# Substitutions in a nanobody directed at an Alteromonadales glutaredoxin

A helical tyrosine distinguished the site on this glutaredoxin from Alteromonadales, presenting an aromatic ring between charged helix residues and hydrophobic strand residues. The binder was a 117-residue nanobody.

Target sequence: MNKTPTQEDSLTLYHFVGCPFCTIAISPIKKLNLNVEMRDTMQNPQYRAELVKAMGRGTVPVLKIVAKDGTEKWLPESRDIAKYLEQKYG

Starting nanobody: QVQLAESGGGLVQPGGSLRLSCSASGGFDDIFANGWYRQAPGKQRELVASIFVFSSGGTNYADSVKGRFTISRDNVEKRVYLEMNNLKPEDTAVYYCNAEASSRSYWGQGTQVTVSS

Predicted starting complex, target first:
């Protein structure tokens, strides 16, 4: 039996359906069976507004990471998101 | 095991600047992020700034320090810096260097920053 990875952080991926770079970030989410909230920035303008407030632009994908103590970190760029997820949870 | 050492703290007048430095040694773990946290007397430790080790870089700042503080990383020297400008009395705290790896977090011993006239 594989040990279930301990996912203490809340993970949210800002993306939209049909975004080619978002697939790079989504692939390790599926591979590692991570619990990630998916926020589609084209279907919900509030999600785009959150992203622009945090990042200064609406470019996707972006991973929002909220630690157990409430600390928020935002990680842009599909390849960096993939590297982070593989290193932390892989 | 990674060991972290901070330097550059001290006493400074309001409006002044300091540059904190953090060096890492002895590490066996793959570090994916560095950060600076601070703790003032009677308060919980809070994130000040973070940086992912990836070149496209995710930097994150507490709202109270945005525009005044800059985190950076020297990948060659394995050093992390916090450039602090326009310092205010509420920035007074012990500042801790942090490194995140897949297995655990590493913390320095802390360096005191005091902003007082």
């Amino acid at each position: 039996m594989n040990k279930t990875p301990t996912q203490e952080d809340s993970l949210t991926l800002y993306h939209f359906v049909g975004c080619p770079f978002c697939t790079i970030a989504i692939s390790p989410i599926k591979k590692l069976n991570l619990n990630v909230e998916m926020r589609d920035t084209m279907q919900n303008p509030q999600y785009r507004a959150e992203l622009v407030k945090a990042m200064g632009r609406g470019t996707v994908p972006v991973l929002k990471i909220v630690a157990k103590d409430g600390t928020e970190k935002w990680l842009p760029e599909s390849r960096d998101i993939a590297k982070y997820l593989e290193q932390k949870y892989g | 095991q990674v060991q972290l050492a901070e330097s550059g703290g001290g006493l400074v007048q309001p409006g002044g600047s300091l540059r904190l430095s953090c060096s890492a040694s002895g590490g066996f773990d793959d570090i994916f992020a560095n950060g600076w946290y601070r703790q003032a007397p009677g308060k919980q430790r809070e994130l000040v700034a973070s940086i992912f080790v990836f070149s496209s870089g995710g930097t994150n700042y507490a709202d109270s320090v945005k525009g005044r503080f800059t985190i950076s990383r020297d990948n060659v020297e394995k050093r992390v810096y916090l450039e602090m400008n326009n310092l205010k009395p509420e920035d007074t705290a012990v500042y801790y260097c942090n490194a995140e790896a897949s297995s655990r977090s590493y913390w320095g011993q802390g360096t005191q920053v005091t902003v007082s006239s």

Numbering runs sequentially along each chain, without an antibody scheme. Initially, binder Phe32, Phe52 and Phe54 gathered around that tyrosine, target Tyr84, while binder Leu47, Ser50 and Asn60 lay against target Lys73.

Nothing was measured in a laboratory: all structures and effects were computed predictions. Each step modified the reference, the best design so far, and only improvements were carried forward.

## Step 1: F32Q, F54V, G58I

In CDR1, Phe32 rested on target Tyr84, Gln87 and Lys88. In CDR2, Phe54 met target Asp80, Lys83 and Tyr84, and Gly58 grazed target Trp74 through Pro76. Carrying these substitutions, the binder was predicted to bind far worse than the reference. No reliable pose emerged, possibly because two rings had left the target helix.

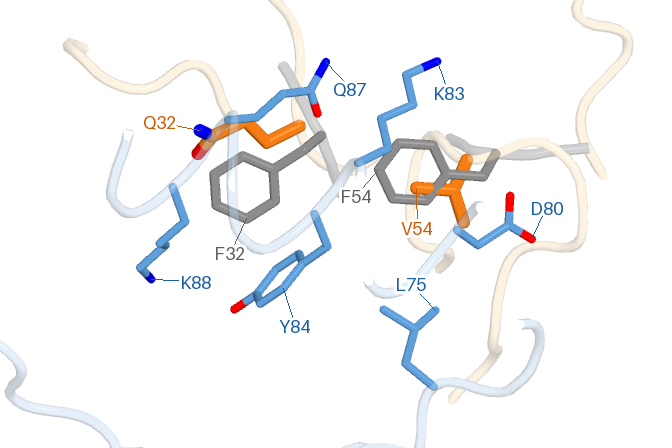
F54V and F32Q near target Asp80, Tyr84 and Lys88, with old side chains gray, new ones orange and target residues blue. Throughout, dashed lines are the polar contacts of just the one model drawn; the text follows the consensus of the predictions, so the two can differ.

## Step 2: D30N, F54Y, S103R

Phe54 lay along the target helix, whereas Asp30 in CDR1 and Ser103 in CDR3 had no stable partners. With these substitutions, predicted affinity increased, and the variant became the reference. Tyr54 kept the ring's contacts, reached target Leu75, and hydrogen-bonded to target Gln87 and the Tyr84 backbone. Asn30 only brushed target Gln87 and Arg103 remained free, so the added hydroxyl was the likeliest contributor, although it was not tested alone.

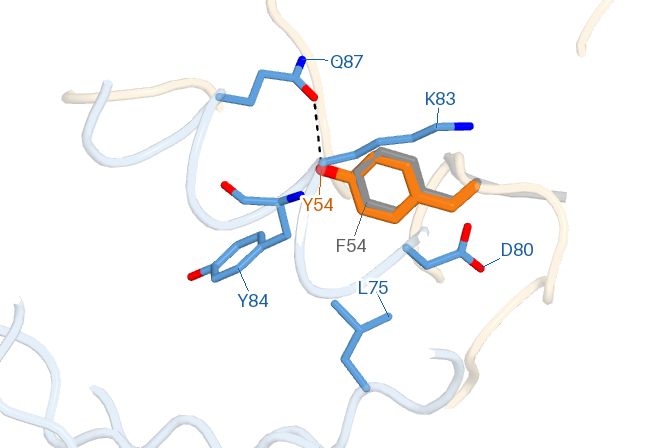
F54Y among target Leu75, Asp80, Lys83, Tyr84 and Gln87.

## Step 3: Y54R, S55R, S102L

Tyr54 bonded to the target helix, Ser55 skimmed target Asp80, and Ser102 in CDR3 hydrogen-bonded to the target Gln87 backbone. The prediction was a steep decline from the reference. The binder could not be placed reliably; adjacent arginines may have suited the surroundings of target Lys83 poorly.

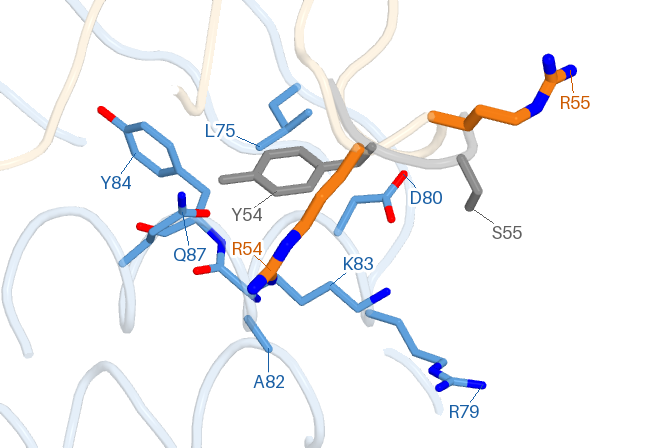
Y54R and S55R overlaid on the earlier pose, near target Asp80, Lys83 and Tyr84.

## Step 4: F52D, G58F, S102W

Phe52 in CDR2 sat among target Ile65, Lys73, Leu75 and Tyr84; Gly58 grazed target Pro76, and Ser102 bonded to target Gln87. In modelled binding, this variant was severely impaired. It had no dependable pose, plausibly because burying a carboxylate in a largely hydrophobic patch is costly.

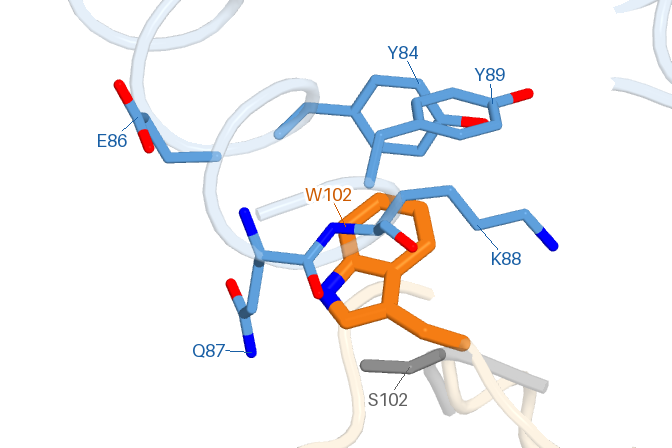
S102W overlaid on the earlier pose, near target Tyr84, Gln87 and Lys88.

## Step 5: I31G, S56A, E100L

Ile31 had no stable partner. Ser56 in CDR2 touched target Glu77 and hydrogen-bonded to target Asp80, while Glu100 in CDR3 formed a salt bridge with target Lys73. Against the reference, computed affinity was much lower. The pose became uncertain, perhaps because nonpolar replacements could supply neither the hydroxyl bond nor the charge pair.

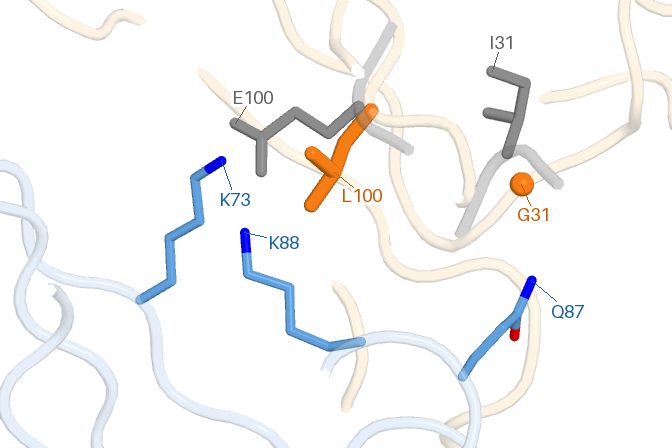
E100L and I31G overlaid on the earlier pose, with target Lys73, Gln87 and Lys88.

## Step 6: F32W, S56T, G58R

Phe32 covered target Tyr84, Gln87 and Lys88, Ser56 bonded to target Asp80, and Gly58 bordered target Pro76. With these replacements, the binder was expected to bind far worse. No pose was trustworthy, and since all three residues grew, crowding was a possible cause.

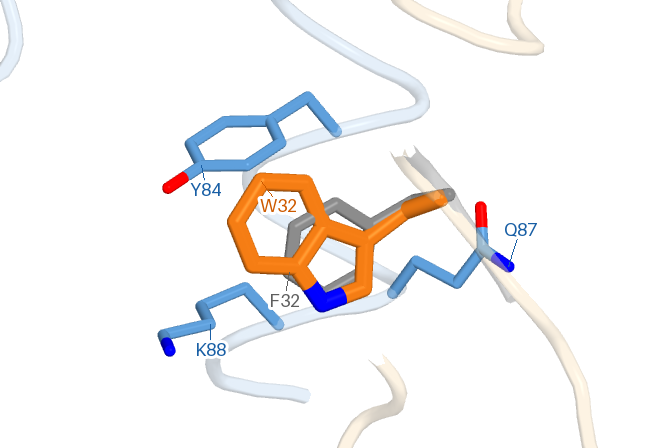
F32W overlaid on the earlier pose, beside target Tyr84, Gln87 and Lys88.

## Step 7: I31H, E100Y, S102W

Ile31 was unengaged, Glu100 paired with target Lys73, and Ser102 bonded to target Gln87. As a result of the substitutions, predicted affinity fell sharply. The complex was poorly defined, suggesting that bulky rings were poor replacements for these polar CDR3 contacts.

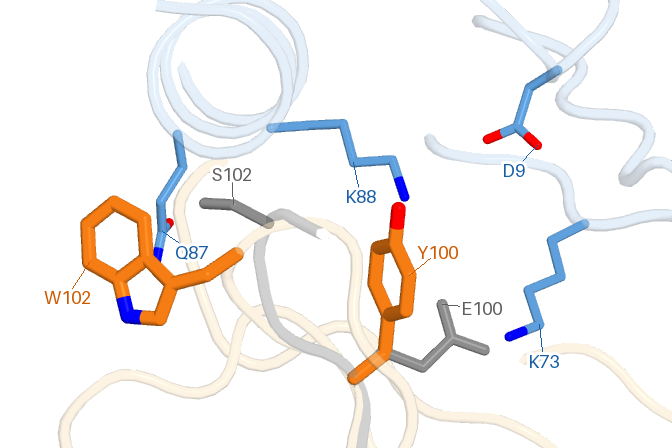
E100Y and S102W overlaid on the earlier pose, with target Lys73, Gln87 and Lys88.

## Step 8: F32W, G58T, S102W

Phe32 and Ser102 both met target Gln87, and Gly58 lay near target Pro76. Computed affinity showed a large decline. Trp102 occupied the former Phe32 surface, Trp32 met target Lys73 and Tyr84, and Thr58 pressed on target Pro76. The tryptophans may have displaced the interface, since binder Leu47, Phe52 and Tyr54 lost contacts with target Lys73, Tyr84 and Gln87, respectively.

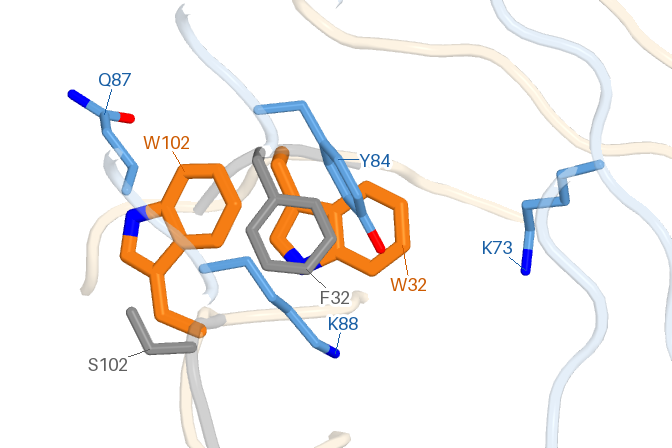
F32W and S102W with target Lys73, Tyr84, Gln87 and Lys88.

## Step 9: I31L, Y54S, S102G

Ile31 made no lasting contact, while Tyr54 and Ser102 both bonded to the target helix. Predicted binding was impaired. Leu31 stayed free, Gly102 only skirted the helix, and Ser54 touched target Asp80 alone. A new bond from Ser55 to that aspartate apparently could not offset the missing ring.

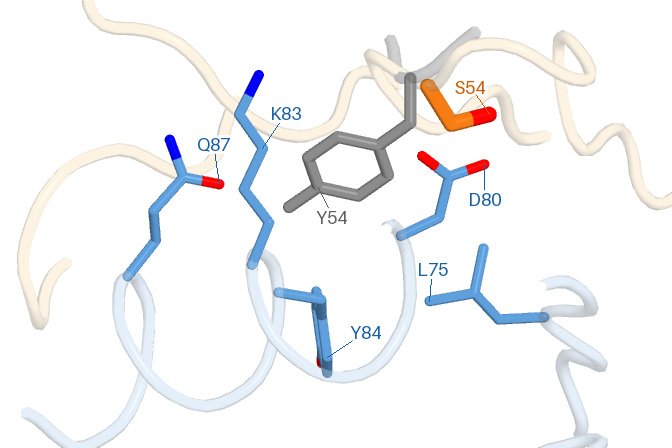
Y54S among target Leu75, Asp80, Lys83, Tyr84 and Gln87.

## Step 10: S50I, G58I, S102T

Ser50 in CDR2 lay against target Lys73, Gly58 grazed target Pro76, and Ser102 bonded to target Gln87. Modelled affinity was lower than that of the reference. Each replacement kept its partner, and Glu100 gained a salt bridge to target Lys88. However, Leu47 and Phe52 left target Lys73, and Ser56 left target Glu77, suggesting that the branched side chains disturbed neighbouring packing.

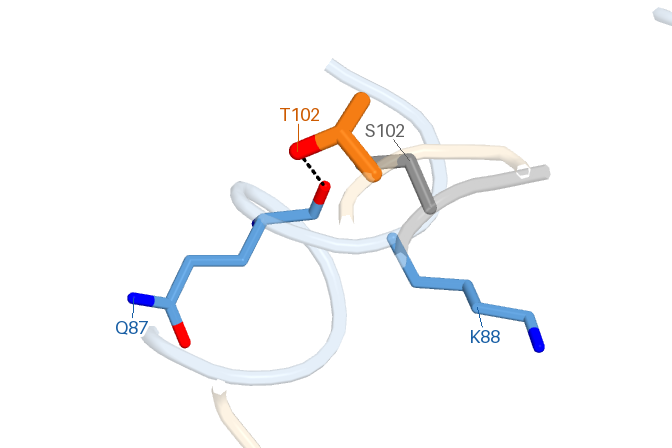
S102T beside target Gln87 and Lys88.

## Step 11: A33I, Y54F, S55G

Ala33 in CDR1 lacked a partner, Tyr54 bonded to target Tyr84 and Gln87, and Ser55 skimmed target Asp80. Thus substituted, the binder was predicted to bind worse. Although binder Ile33 and Tyr37 gained contacts with target Lys73, Phe54 lacked the tyrosine's hydrogen bonds and its reach to target Leu75. This again pointed to the hydroxyl.

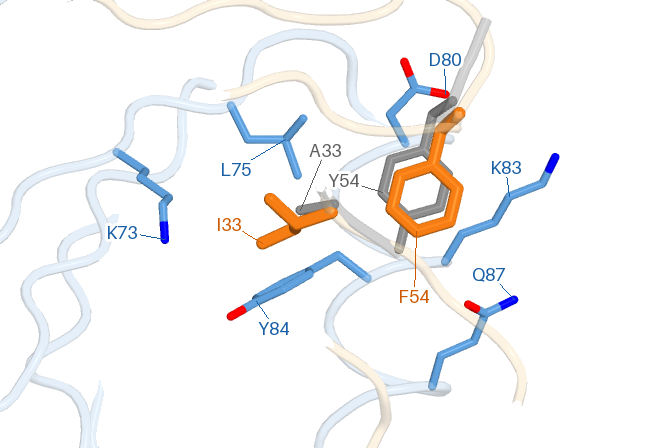
Y54F and A33I with target Lys73, Leu75, Tyr84 and Gln87.

## Step 12: Y54W, S56F, S102D

Tyr54 and Ser102 hydrogen-bonded to target Gln87, and Ser56 to target Asp80. Following these substitutions, computed affinity decreased. Trp54 still covered the helix, but Phe56 scarcely reached target Asp80 and Asp102 disengaged. Lost hydrogen bonding at all three positions probably outweighed new bonds from binder Tyr37 and Ser55.

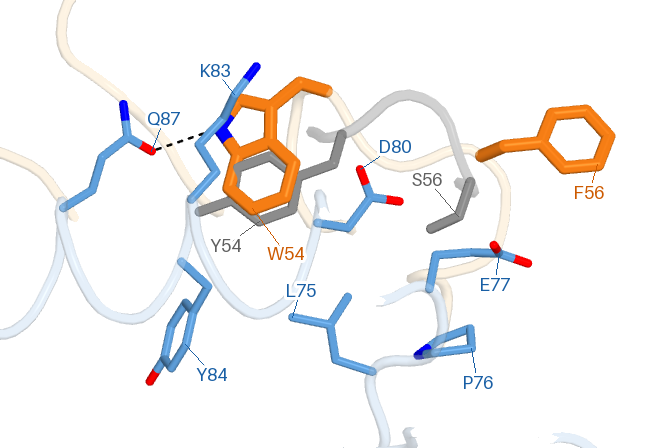
Y54W and S56F with target Glu77, Asp80, Tyr84 and Gln87.

## Step 13: I31K, S50T, F52Q

Ile31 was free, Ser50 touched target Lys73, and Phe52 filled the patch around target Ile65 and Leu75. The predicted change was a large drop in affinity. No credible pose remained, consistent with this patch needing a hydrophobic partner.

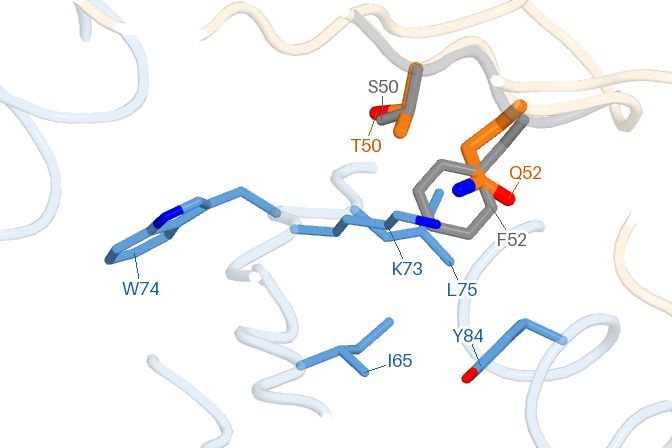
F52Q and S50T overlaid on the earlier pose, near target Ile65, Lys73, Leu75 and Tyr84.

## Step 14: D29N, S50Y, F52S

Asp29 in CDR1 had no stable contact, while Ser50 and Phe52 shared target Lys73. Modelled binding was greatly impaired. The binder's placement was uncertain; a ring at position 50 apparently could not replace the one removed from position 52.

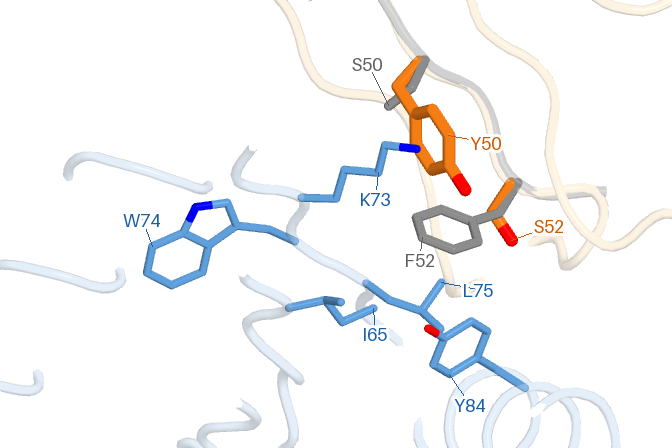
F52S and S50Y overlaid on the earlier pose, near target Ile65, Lys73, Leu75 and Tyr84.

## Step 15: N34M, S55E, S102G

Asn34 in CDR1 was unengaged, Ser55 skimmed target Asp80, and Ser102 bonded to target Gln87. Predicted affinity was similar to that of the reference, which was retained. Met34 and Glu55 added no contacts, and Gly102 lost the bond. Compensation may have come from Glu100 pairing with target Lys88 and Arg103 bonding to the target Tyr89 backbone.

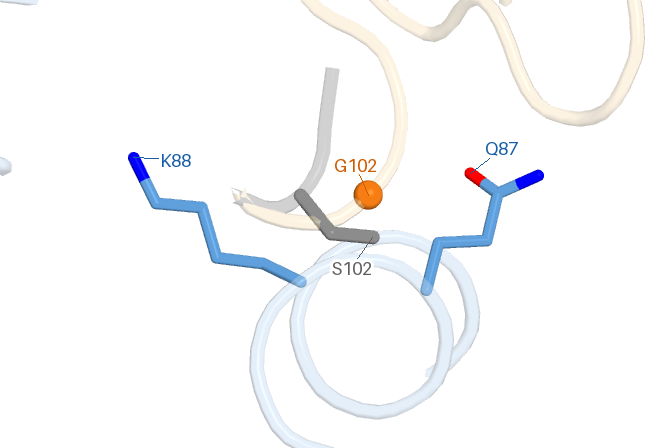
S102G beside target Gln87 and Lys88.

## Step 16: N30Y, S56Y, E100D

Asn30 brushed target Gln87, Ser56 bonded to target Asp80, and Glu100 paired with target Lys73. Carrying these substitutions, the binder was expected to bind much worse. It found no reliable pose, perhaps because tyrosine was too large to reproduce the close bonding of Ser56.

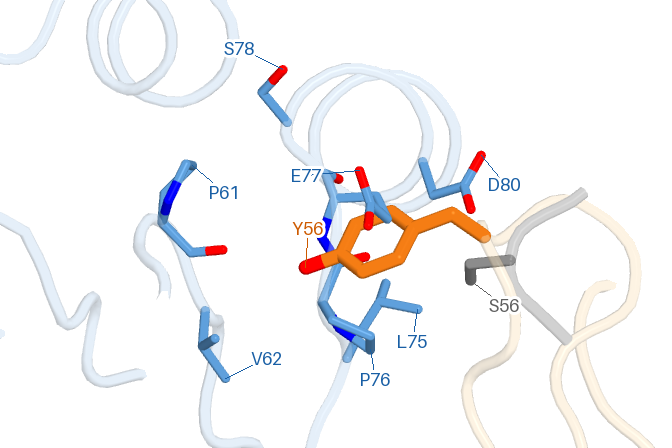
S56Y overlaid on the earlier pose, near target Pro76, Glu77 and Asp80.

## Step 17: F32Y, A101R, S102G

Phe32 rested on target Tyr84, Gln87 and Lys88, Ala101 was free, and Ser102 bonded to target Gln87. Computed affinity increased as a result, making this variant the reference. Tyr32 kept the same partners, Arg101 had none, and Gly102 only grazed the helix. Elsewhere, framework Tyr37 hydrogen-bonded to target Lys73, and Arg103 to the target Thr6 backbone. The benefit may have been indirect, as contacts at the substituted positions did not explain it.

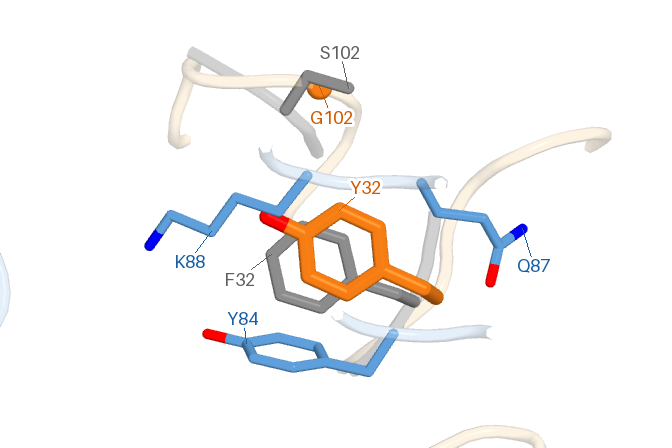
F32Y and S102G with target Tyr84, Gln87 and Lys88.

## Step 18: Y32H, S56M, G102L

Tyr32 covered target Tyr84, Gln87 and Lys88, with Gly102 nearby; Ser56 touched target Pro76 and Glu77 and bonded to target Asp80. Predicted affinity declined steeply from the reference. His32 lost target Gln87, Met56 lost the serine's bonds, and Leu102 added nothing. Despite new bonds from Ser55 and Arg103, the interface seemed to loosen: Tyr54 released target Leu75 and Gln87, and Tyr37 released target Lys73.

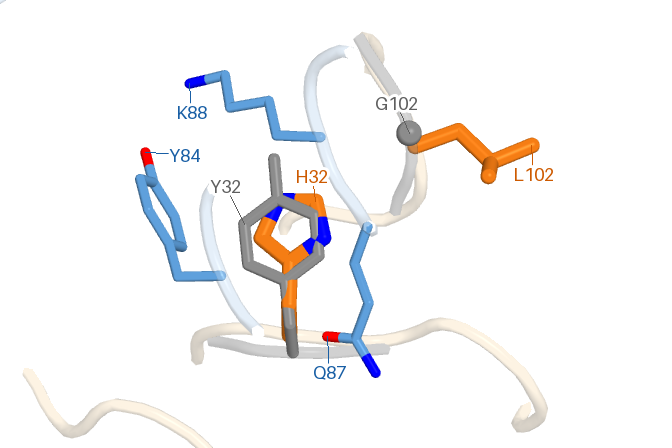
Y32H and G102L with target Tyr84, Gln87 and Lys88.

## Step 19: S55E, G58A, R103S

Ser55 skimmed target Asp80, Gly58 grazed target Trp74 through Pro76, and Arg103 contacted target Pro5 and Thr6. Modelled binding was improved, and the variant became the reference. Glu55 stayed peripheral, Ser103 only brushed target Lys88, and Ala58 settled against target Pro76. A methyl group may have fitted where larger side chains had not, although its effect was not isolated.

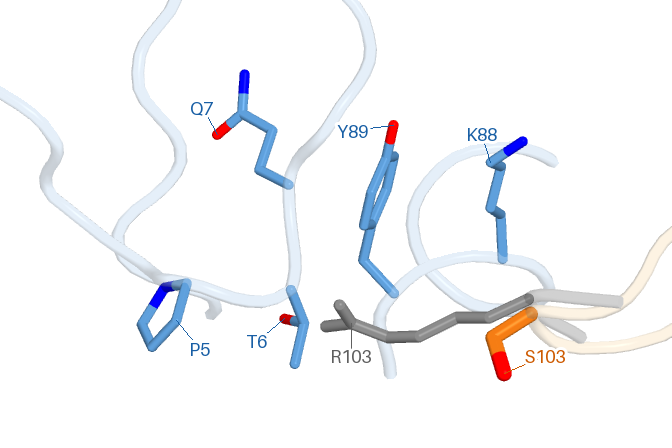
R103S with target Pro5, Thr6 and Lys88.

## The resulting design and the preferences of the site

The best design came from step 19 and was predicted to bind far better than the starting nanobody. It carried D30N, F32Y, F54Y, S55E, G58A, A101R and S102G.

Final sequence: QVQLAESGGGLVQPGGSLRLSCSASGGFDNIYANGWYRQAPGKQRELVASIFVYESGATNYADSVKGRFTISRDNVEKRVYLEMNNLKPEDTAVYYCNAERGSRSYWGQGTQVTVSS

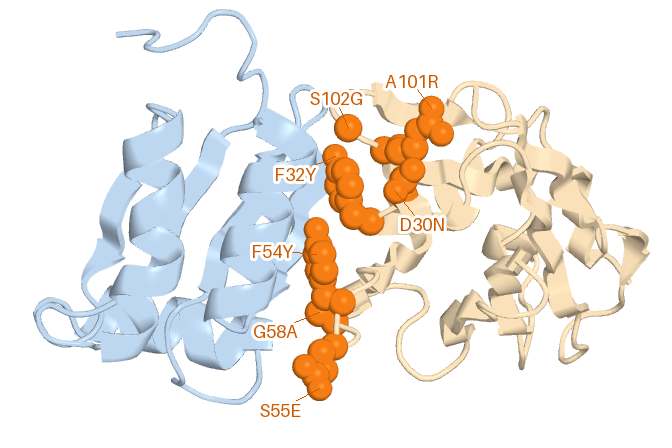
The final complex, with the target pale blue, the binder pale orange and side chains differing from the start as orange spheres.

The predictions favored three aromatic binder residues around target Tyr84: phenylalanine at 52 for the hydrophobic strand patch, tyrosine at 54 for both packing and hydrogen bonding along the helix, and tyrosine or phenylalanine at 32. Small residues suited the neighbouring surface, with Ser56 bonding to target Asp80 and Ala58 resting on target Pro76. Binder Tyr37, Leu47, Ser50 and Asn60 completed the interface around target Lys73.

Because substitutions came in groups, these preferences remained inferences. On that basis, the predictions favored keeping binder Glu100 and a glycine or serine at 102, while avoiding polar residues at 52, any replacement of Tyr54 or Ser56, tryptophan or histidine at 32, and bulky or branched side chains at 50, 58 and 102.